The surface to be covered is a largely helical face of the BPM/SPOP BACK domain-containing protein from Bilateria, and the sequence shown may be only one domain of it. SPOP itself is best known as an adaptor that brings substrates to a ubiquitin ligase. The face mixes greasy leucine, isoleucine and alanine side chains with small hydroxyl-bearing serines and threonines, and basic residues sit toward one side.

Target sequence: MDLLVAADKYGLERLKAMCEKAVSSNLCEVNAAEVLVLADMHSAHQLKSLALKYICGHASAVKETAGWQNMIRRHPALALEVSTELLARATFPAPPLPVKRMTNE

The binder is a 91-residue minibinder that lays two of its helices, called helix 1 and helix 2 here, on this face.

Starting design: MSRRERLERRARALNRAARRGNERPQRYLRVLRRLYAQRDAYRRAGLAGSPRGRYIQRQIAYYERQYAKANAPFIRALDAFLEVIEELERL

The two are predicted to dock like this:
Amino acid sequence: MDLLVAADKYGLERLKAMCEKAVSSNLCEVNAAEVLVLADMHSAHQLKSLALKYICGHASAVKETAGWQNMIRRHPALALEVSTELLARATFPAPPLPVKRMTNE
Amino acid sequence: MSRRERLERRARALNRAARRGNERPQRYLRVLRRLYAQRDAYRRAGLAGSPRGRYIQRQIAYYERQYAKANAPFIRALDAFLEVIEELERL
């Protein structure tokens, strides 16, 4: 909401219109990588965060899309942001295993 | 080590490899961005067919090939990383 207001106020009308279209029609597996690139390009921080979270929750499907393939070729630094978030999410659920230290004396 | 710990260590290593594999292609991307701006300026001026306009197009073709070769290790590391992440999610 606040991002759309800021975009309208400072002549980011294309971004505002595209954000409205994306919200009204579908952030989905097919378009998520393209939305992430667009949001990053226009400094739409809340939309970027939403797209990043969506991709990380649907990574298996999103990685097969043309938008993803284009992103890893043309925006590899953004692809690294995604991979870093995926790594963080994958490593949080693992509990420590304290018994390993003492087990074999 | 547990299977989870082995996979986590591998994911971290592959993410580091992807980060390293991104460094070399960034130089080529910077050159290409400058060349694309020059091409666009020449197109707006109606000079795309001029000797310099054609030279710019040849430079773009060369650097696109160099970028693709340099970026392939990054793409391979990222693909392997995603496979490990997928396996971790199934544990």
């Amino acid at each position: 909401m606040d991002l759309l207001v800021a975009a309208d106020k400072y002549g980011l009308e294309r971004l505002k219109a595209m954000c409205e279209k994306a919200v009204s029609s579908n952030l989905c597996e097919v378009n998520a990588a393209e939305v992430l690139v667009l949001a990053d390009m226009h400094s739409a921080h809340q939309l970027k965060s939403l797209a990043l979270k969506y991709i990380c929750g649907h990574a298996s499907a999103v990685k097969e899309t043309a938008g993803w393939q284009n992103m890893i070729r043309r925006h590899p630094a953004l692809a690294l942001e995604v991979s870093t978030e995926l790594l963080a999410r994958a490593t949080f659920p693992a509990p420590p295993l304290p018994v390993k230290r003492m087990t074999n004396e | 080590m547990s299977r989870r710990e082995r996979l986590e260590r591998r994911a971290r290593a592959l993410n580091r490899a992807a980060r390293r594999g991104n460094e070399r292609p960034q130089r080529y991307l910077r050159v290409l961005r400058r060349l694309y701006a020059q091409r666009d300026a020449y197109r707006r001026a109606g000079l795309a067919g001029s000797p310099r306009g054609r030279y710019i197009q040849r430079q773009i073709a060369y650097y696109e090939r160099q970028y693709a070769k340099a970026n392939a290790p990054f793409i391979r590391a990222l693909d392997a990383f995603l496979e490990v992440i997928e396996e971790l999610e199934r544990l």

In the starting model, helix 1 of the binder runs along target residues Leu80, Ser83, Thr84, Leu87 and Thr91. Binder helix 2 covers Ile72, Pro76, Leu80 and Leu86, and reaches Ser60, Lys63 and Trp68. The structures and the binding outcomes are all computed estimates, and only experiments could confirm them. Each variant is compared with the parent sequence, meaning the best design so far.

## Variant 1: Asn15Leu

Asn15Leu changes a polar residue on binder helix 1, and the modelled interaction gets weaker. In the parent sequence, Asn15 hydrogen-bonds to target Ser83 and packs against target Leu87. Leu15 still touches both residues but cannot make the hydrogen bond. The likely reason is that lost polar partner, since serine offers little to a purely greasy side chain. The parent sequence stays as it was.

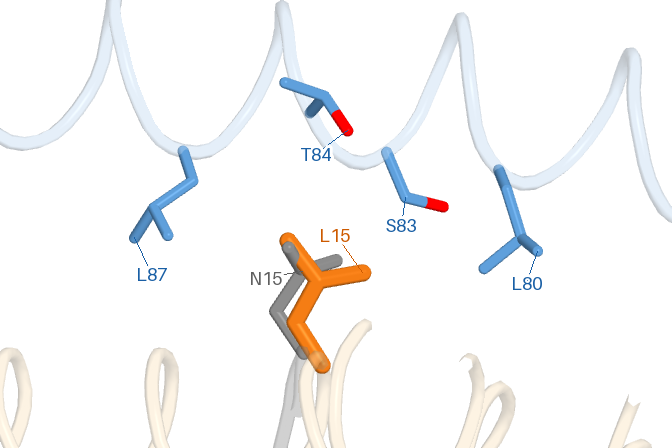
Close-up of Asn15Leu, with the old side chain in gray, the new one in orange and target residues Leu80, Ser83, Thr84 and Leu87 in blue. Here and below, any dashes link polar atoms that lie close in one sampled model; the discussion ignores those that don't recur across predictions.

## Variant 2: Glu86Met with Glu89Gly

Glu86Met and Glu89Gly are made together near the end of binder helix 2, and the modelled interaction holds about level. Glu86 begins with a hydrogen bond to target Ser60 and a salt bridge to target Lys63. Met86 gives up both and rests against Ala59, Ser60 and Lys63 instead. Glu89 has only a glancing contact with target Cys56, and Gly89 has no lasting one. Perhaps the new nonpolar contact offsets the lost charge pairing, but with two mutations at once their separate effects stay hidden. The parent sequence is kept.

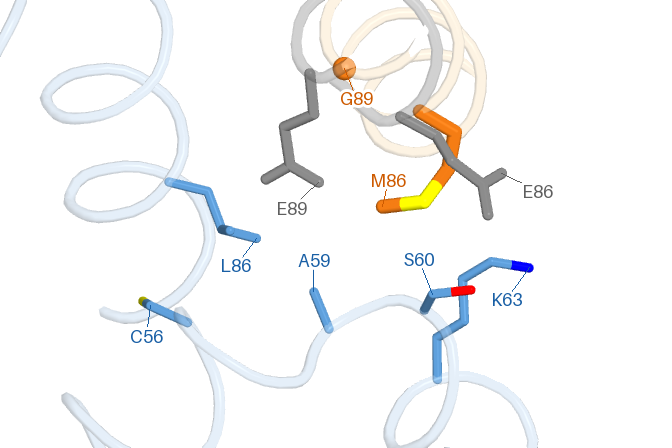
Close-up of Glu86Met and Glu89Gly, with target residues Cys56, Ala59, Ser60, Lys63 and Leu86.

## Variant 3: Ile75Glu

Ile75Glu puts an acid in place of a greasy residue on binder helix 2, and the modelled interaction gets stronger. Ile75 packs against target Ile72. Glu75 makes only light contact with Ile72 and with target Arg73, while the neighboring binder residue Phe74 now reaches Ile72 as well. A negative charge near the positive Arg73 is a plausible source of the gain, although no firm salt bridge appears in the model. This variant becomes the parent sequence.

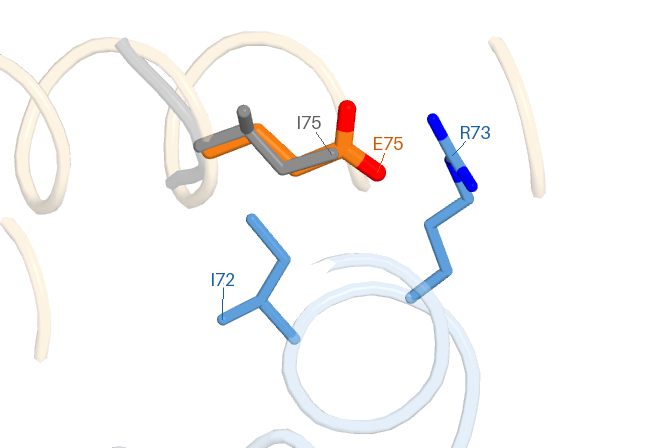
Close-up of Ile75Glu, with target residues Ile72 and Arg73.

## Variant 4: Arg19Asp

Arg19Asp reverses the charge at a helix 1 position, and the modelled interaction gets much weaker. In the parent sequence, Arg19 lies against target Leu80 and hydrogen-bonds to target Thr84. With Asp19, the model no longer settles on a dependable placement for the binder, so no new contacts can be read. Asp is shorter than Arg as well as oppositely charged, and it is probably a poor neighbor for Leu80. The parent sequence is unchanged.

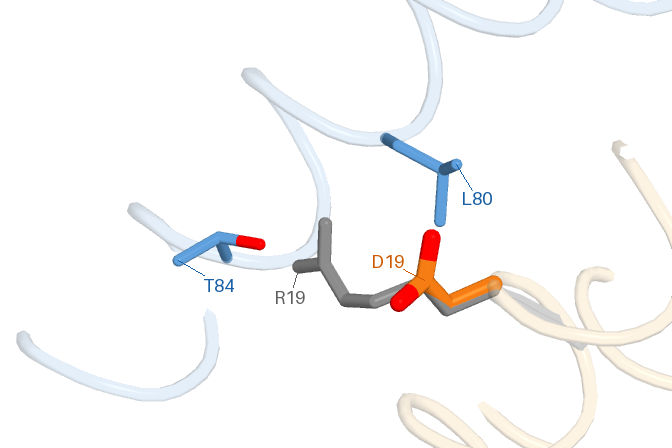
Close-up of Arg19Asp, with target residues Leu80 and Thr84.

## Variant 5: Phe74Met

Phe74Met swaps an aromatic ring on binder helix 2 for a flexible, nonpolar chain, and the modelled interaction is essentially unchanged. Phe74 touches target Ile72, Pro76 and Leu80, whereas Met74 keeps only the contact with Pro76. The contact list alone would suggest a loss. Met is still greasy, which may be enough for this nonpolar patch. The parent sequence keeps Phe74.

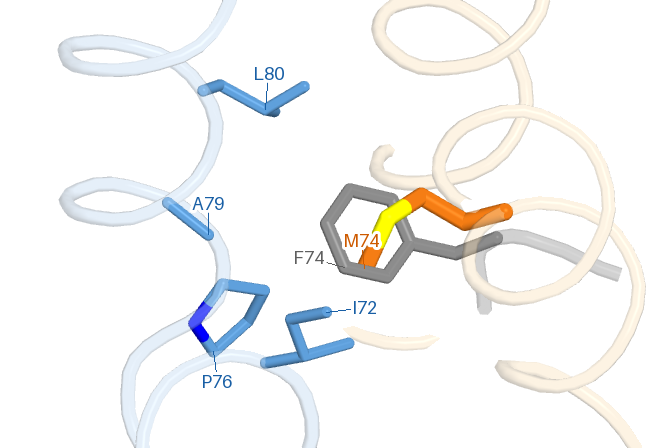
Close-up of Phe74Met, with target residues Ile72, Pro76, Ala79 and Leu80.

## Variant 6: Phe81Gln

Phe81Gln replaces a second helix 2 aromatic with a polar side chain, and the modelled interaction gets weaker. Phe81 sits against target Ser83, Leu86 and Leu87. Gln81 forms hydrogen bonds with Ser83, including one to its backbone, but leaves both leucines. Elsewhere, binder Asn15 gains a hydrogen bond to Thr84 and Ile85 gains contact with Leu87, while Arg19 loses its hydrogen bond to Thr84, Phe74 loses Ile72 and Leu82 loses Lys63. The new polar contacts probably do not repay the nonpolar cover taken from the two leucines. The parent sequence stands.

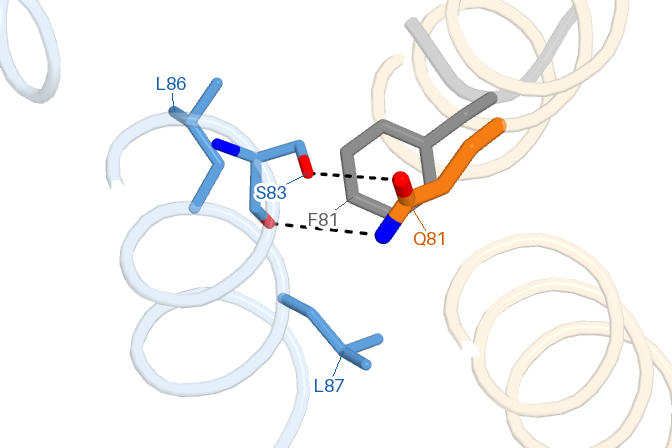
Close-up of Phe81Gln, with target residues Ser83, Leu86 and Leu87.

## Variant 7: Glu8Phe with Asn15Ser

Glu8Phe and Asn15Ser alter two helix 1 positions together, and the modelled interaction gets much weaker. Before the change, Glu8 rests against target Thr91, while Asn15 hydrogen-bonds to Ser83 and touches Leu87. Afterwards the predicted complex is too uncertain to assign contacts to either new residue. Ser15 is smaller than Asn and Phe8 far bulkier than Glu, so either could be at fault, and this variant cannot separate them. The parent sequence remains in place.

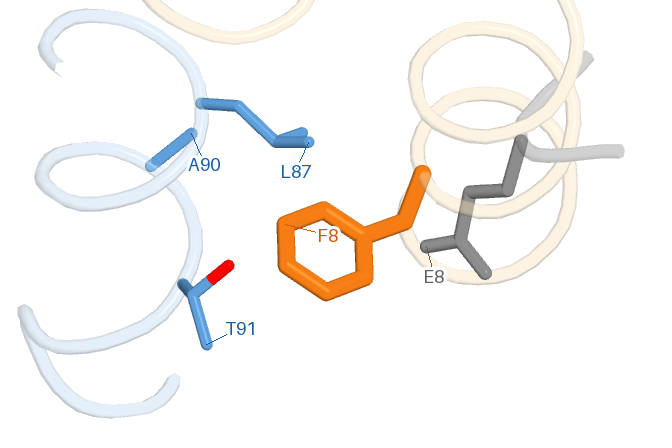
Close-up of Glu8Phe, with target residues Leu87, Ala90 and Thr91.

## Variant 8: Phe74Asp

Phe74Asp returns to the aromatic position on helix 2, this time with a charged residue, and the modelled interaction gets much weaker. The parent contacts are again target Ile72, Pro76 and Leu80. With Asp74, the model gives no trustworthy arrangement of the two chains. Set beside Phe74Met, which holds level, this suggests that the position needs a nonpolar side chain more than it needs an aromatic ring. Phe74 stays in the parent sequence.

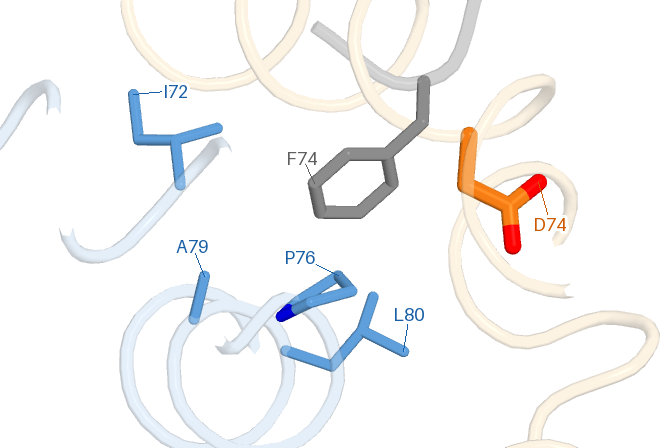
Close-up of Phe74Asp, with target residues Ile72, Pro76, Ala79 and Leu80.

## Variant 9: Phe81Pro

Phe81Pro places a proline within binder helix 2, and the modelled interaction gets much weaker. Phe81 contacts target Ser83, Leu86 and Leu87, and with Pro81 the predicted docking becomes unreliable. Proline removes the aromatic ring and also tends to disrupt a helix, so the damage may extend beyond this one side chain. The parent sequence is retained.

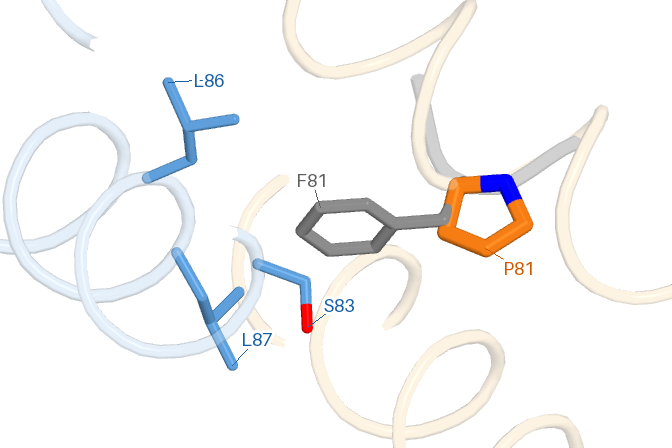
Close-up of Phe81Pro, with the variant laid onto the earlier design's pose and target residues Ser83, Leu86 and Leu87 shown.

## Variant 10: Glu8Ile

Glu8Ile changes only the first of the two helix 1 positions tried together earlier, and the modelled interaction gets stronger. Glu8 packs against target Thr91. Ile8 makes slight contacts spread over Leu87, Ala90 and Thr91, and binder Asn15 now packs on Ser83 and hydrogen-bonds to Thr84. A nonpolar side chain plausibly suits Leu87 and Ala90 better than a charged one, though the direct contacts are faint. This variant becomes the parent sequence.

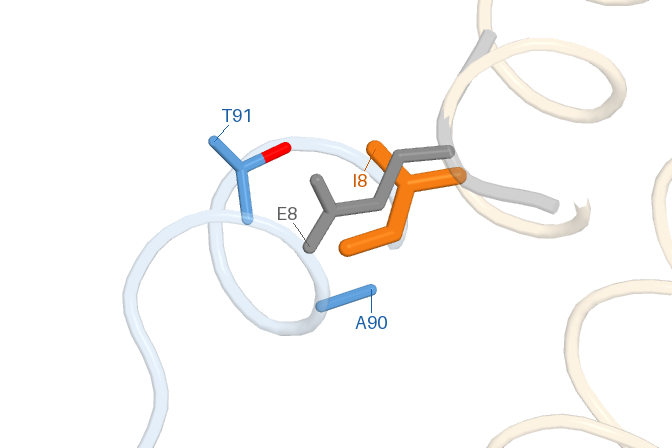
Close-up of Glu8Ile, with target residues Ala90 and Thr91.

## Variant 11: Arg19Ile

Arg19Ile tests a nonpolar residue where Asp was tried before, and the modelled interaction barely moves. Arg19 packs on target Leu80 and hydrogen-bonds to target Thr84. Ile19 keeps the first contact and drops the second. Together with the Arg19Asp result, this suggests that compatibility with Leu80 matters more here than the bond to Thr84. Arg19 remains in the parent sequence.

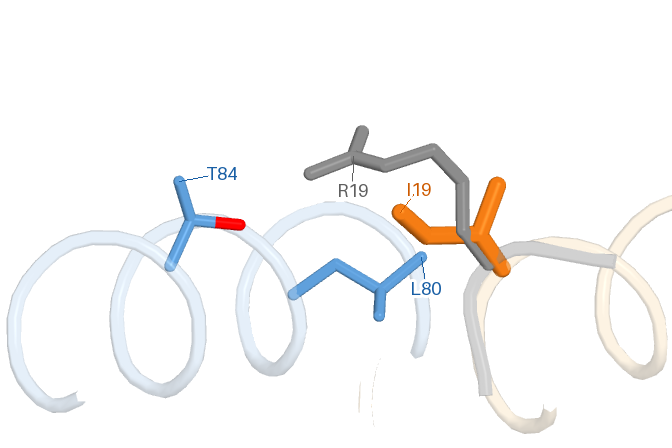
Close-up of Arg19Ile, with target residues Leu80 and Thr84.

## Variant 12: Leu78Pro

Leu78Pro puts a proline into binder helix 2, and the modelled interaction gets much weaker. Leu78 packs against target Ile72, and once it is replaced, the model offers no pose firm enough to interpret. As with Phe81Pro, a disturbed helix is a likely cause, so the result says little about which other side chains Ile72 would accept. The parent sequence is not changed.

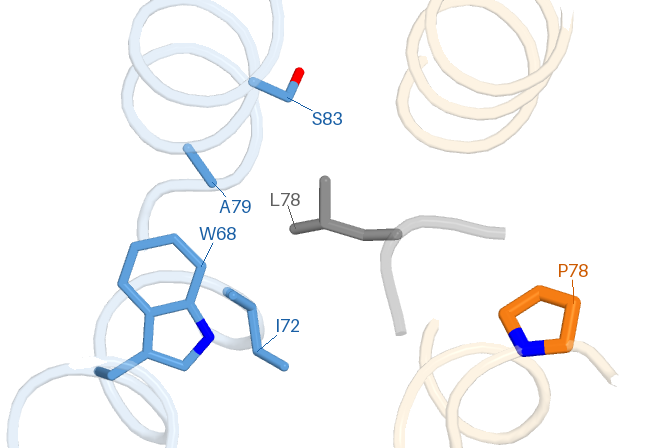
Close-up of Leu78Pro, with the variant laid onto the earlier design's pose and target residues Trp68, Ile72, Ala79 and Ser83 shown.

## Variant 13: Leu82Trp

Leu82Trp enlarges a nonpolar residue on binder helix 2, and the modelled interaction gets much weaker. Leu82 packs on target Lys63 and Trp68. Trp82 keeps both and adds Ala59 and Leu86, so its own contacts do not explain the drop. Two losses appear elsewhere: binder Asn15 no longer packs on Ser83, and binder Asn71 loses its hydrogen bond to the backbone of Ile72. The larger ring system may be too big to fit without disturbing its surroundings. Leu82 stays.

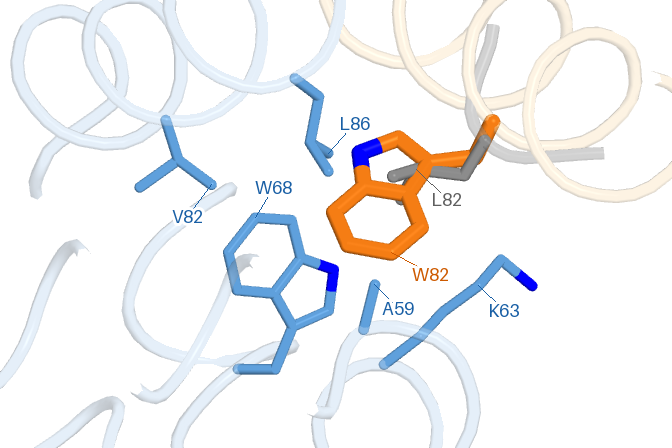
Close-up of Leu82Trp, with target residues Ala59, Lys63, Trp68, Val82 and Leu86.

## Variant 14: Gln66Lys with Asn71Phe

Gln66Lys and Asn71Phe are introduced together on binder helix 2, and the modelled interaction gets stronger. Neither Gln66 nor Lys66 has a lasting contact with the target. Asn71 hydrogen-bonds to the backbone of target Ile72, whereas Phe71 packs on Ile72 and Arg73. The added aromatic surface against Ile72 is a reasonable explanation, but the two mutations were not tested apart. Both are carried forward in the new parent sequence.

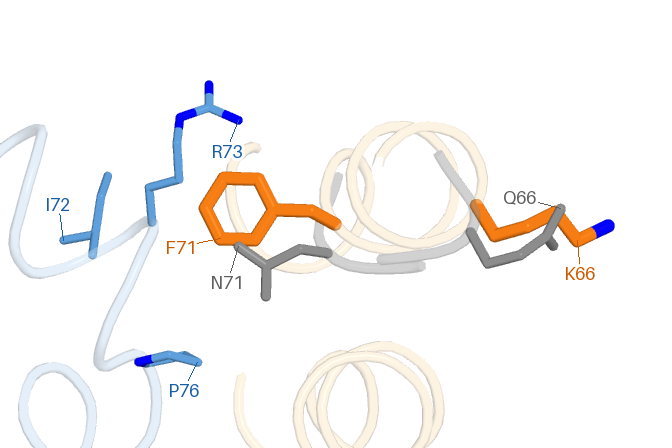
Close-up of Asn71Phe and Gln66Lys, with target residues Ile72, Arg73 and Pro76.

## Variant 15: Glu23Val

Glu23Val replaces a charged residue on binder helix 1 with a nonpolar one, and the modelled interaction shows no real change. Neither Glu23 nor Val23 keeps a steady contact with the target. That fits a position outside the working interface. Glu23 stays in the parent sequence.

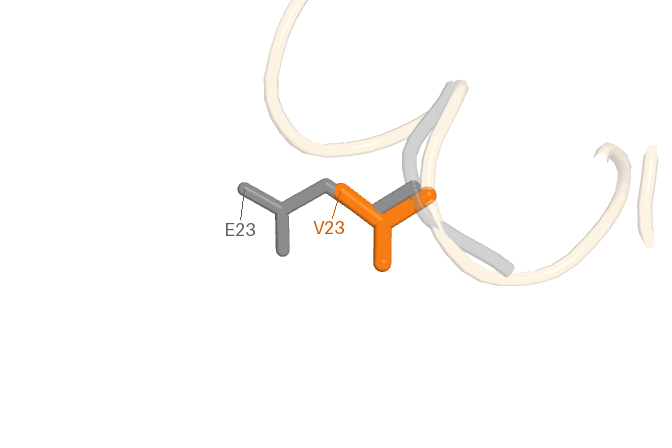
Close-up of Glu23Val, where no target residue is close enough to be drawn.

## Variant 16: Leu82Glu

Leu82Glu revisits the position where Trp was tried, now with an acid, and the modelled interaction gets much weaker. Leu82 packs on target Lys63 and Trp68. Glu82 only grazes those two and Ile72, although binder Asn15 gains contact with Leu87. Even with Lys63 nearby, a charged side chain is probably a poor replacement for nonpolar contact with Trp68. The parent sequence is kept.

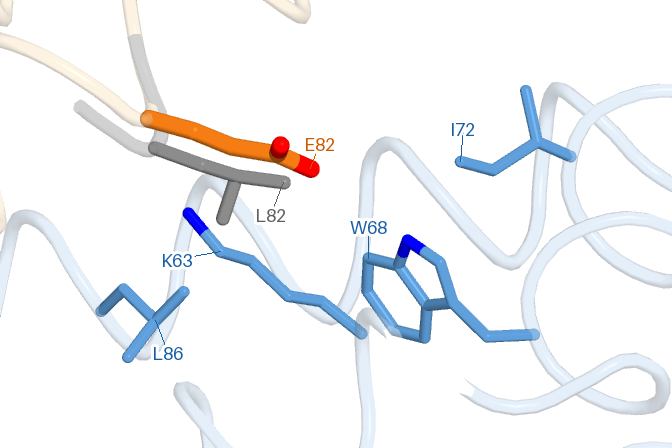
Close-up of Leu82Glu, with target residues Lys63, Trp68, Ile72 and Leu86.

## The resulting design

The best design is the parent sequence left after Leu82Glu. It differs from the starting design by Glu8Ile, Gln66Lys, Asn71Phe and Ile75Glu, and its modelled interaction is much stronger than at the start.

Final design: MSRRERLIRRARALNRAARRGNERPQRYLRVLRRLYAQRDAYRRAGLAGSPRGRYIQRQIAYYERKYAKAFAPFERALDAFLEVIEELERL

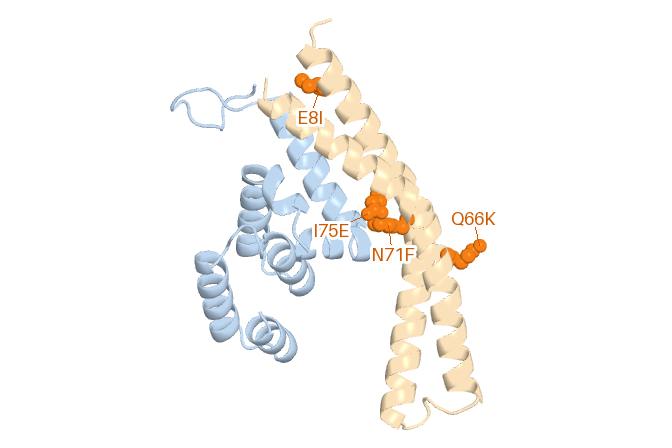
The whole final complex, with the target in pale blue, the binder in pale orange and the side chains that differ from the start as orange spheres.

## What this target wants from a binder

The predictions favor a nonpolar core on binder helix 2. Position 74, facing target Pro76 and Leu80, accepts Phe or Met but not Asp. Position 81 does best with Phe, which covers target Leu86 and Leu87; Gln is weaker there despite its hydrogen bonds. Position 82 favors Leu against Lys63 and Trp68, since both the larger Trp and the charged Glu fare much worse. Leu78 serves well against Ile72, and proline is best avoided at both 78 and 81.

Around that core, the predictions favor chemistry matched to each neighbor. Glu at position 75 suits the area near target Arg73. Phe at position 71 looks useful against Ile72 and Arg73, with the caution that it arrived alongside Gln66Lys. At position 86, Glu pairs with Ser60 and Lys63, yet Met held level when tested with Glu89Gly, so that pairing may not be essential.

On helix 1, position 15 favors Asn, which can hydrogen-bond to Ser83 and Thr84. Leu is weaker there, and Ser was tried only alongside Glu8Phe. Position 19 tolerates Arg or Ile beside Leu80 but not Asp. Position 8 gains from Ile, while Phe remains unresolved because it was never tested alone. Position 23 appears to matter little.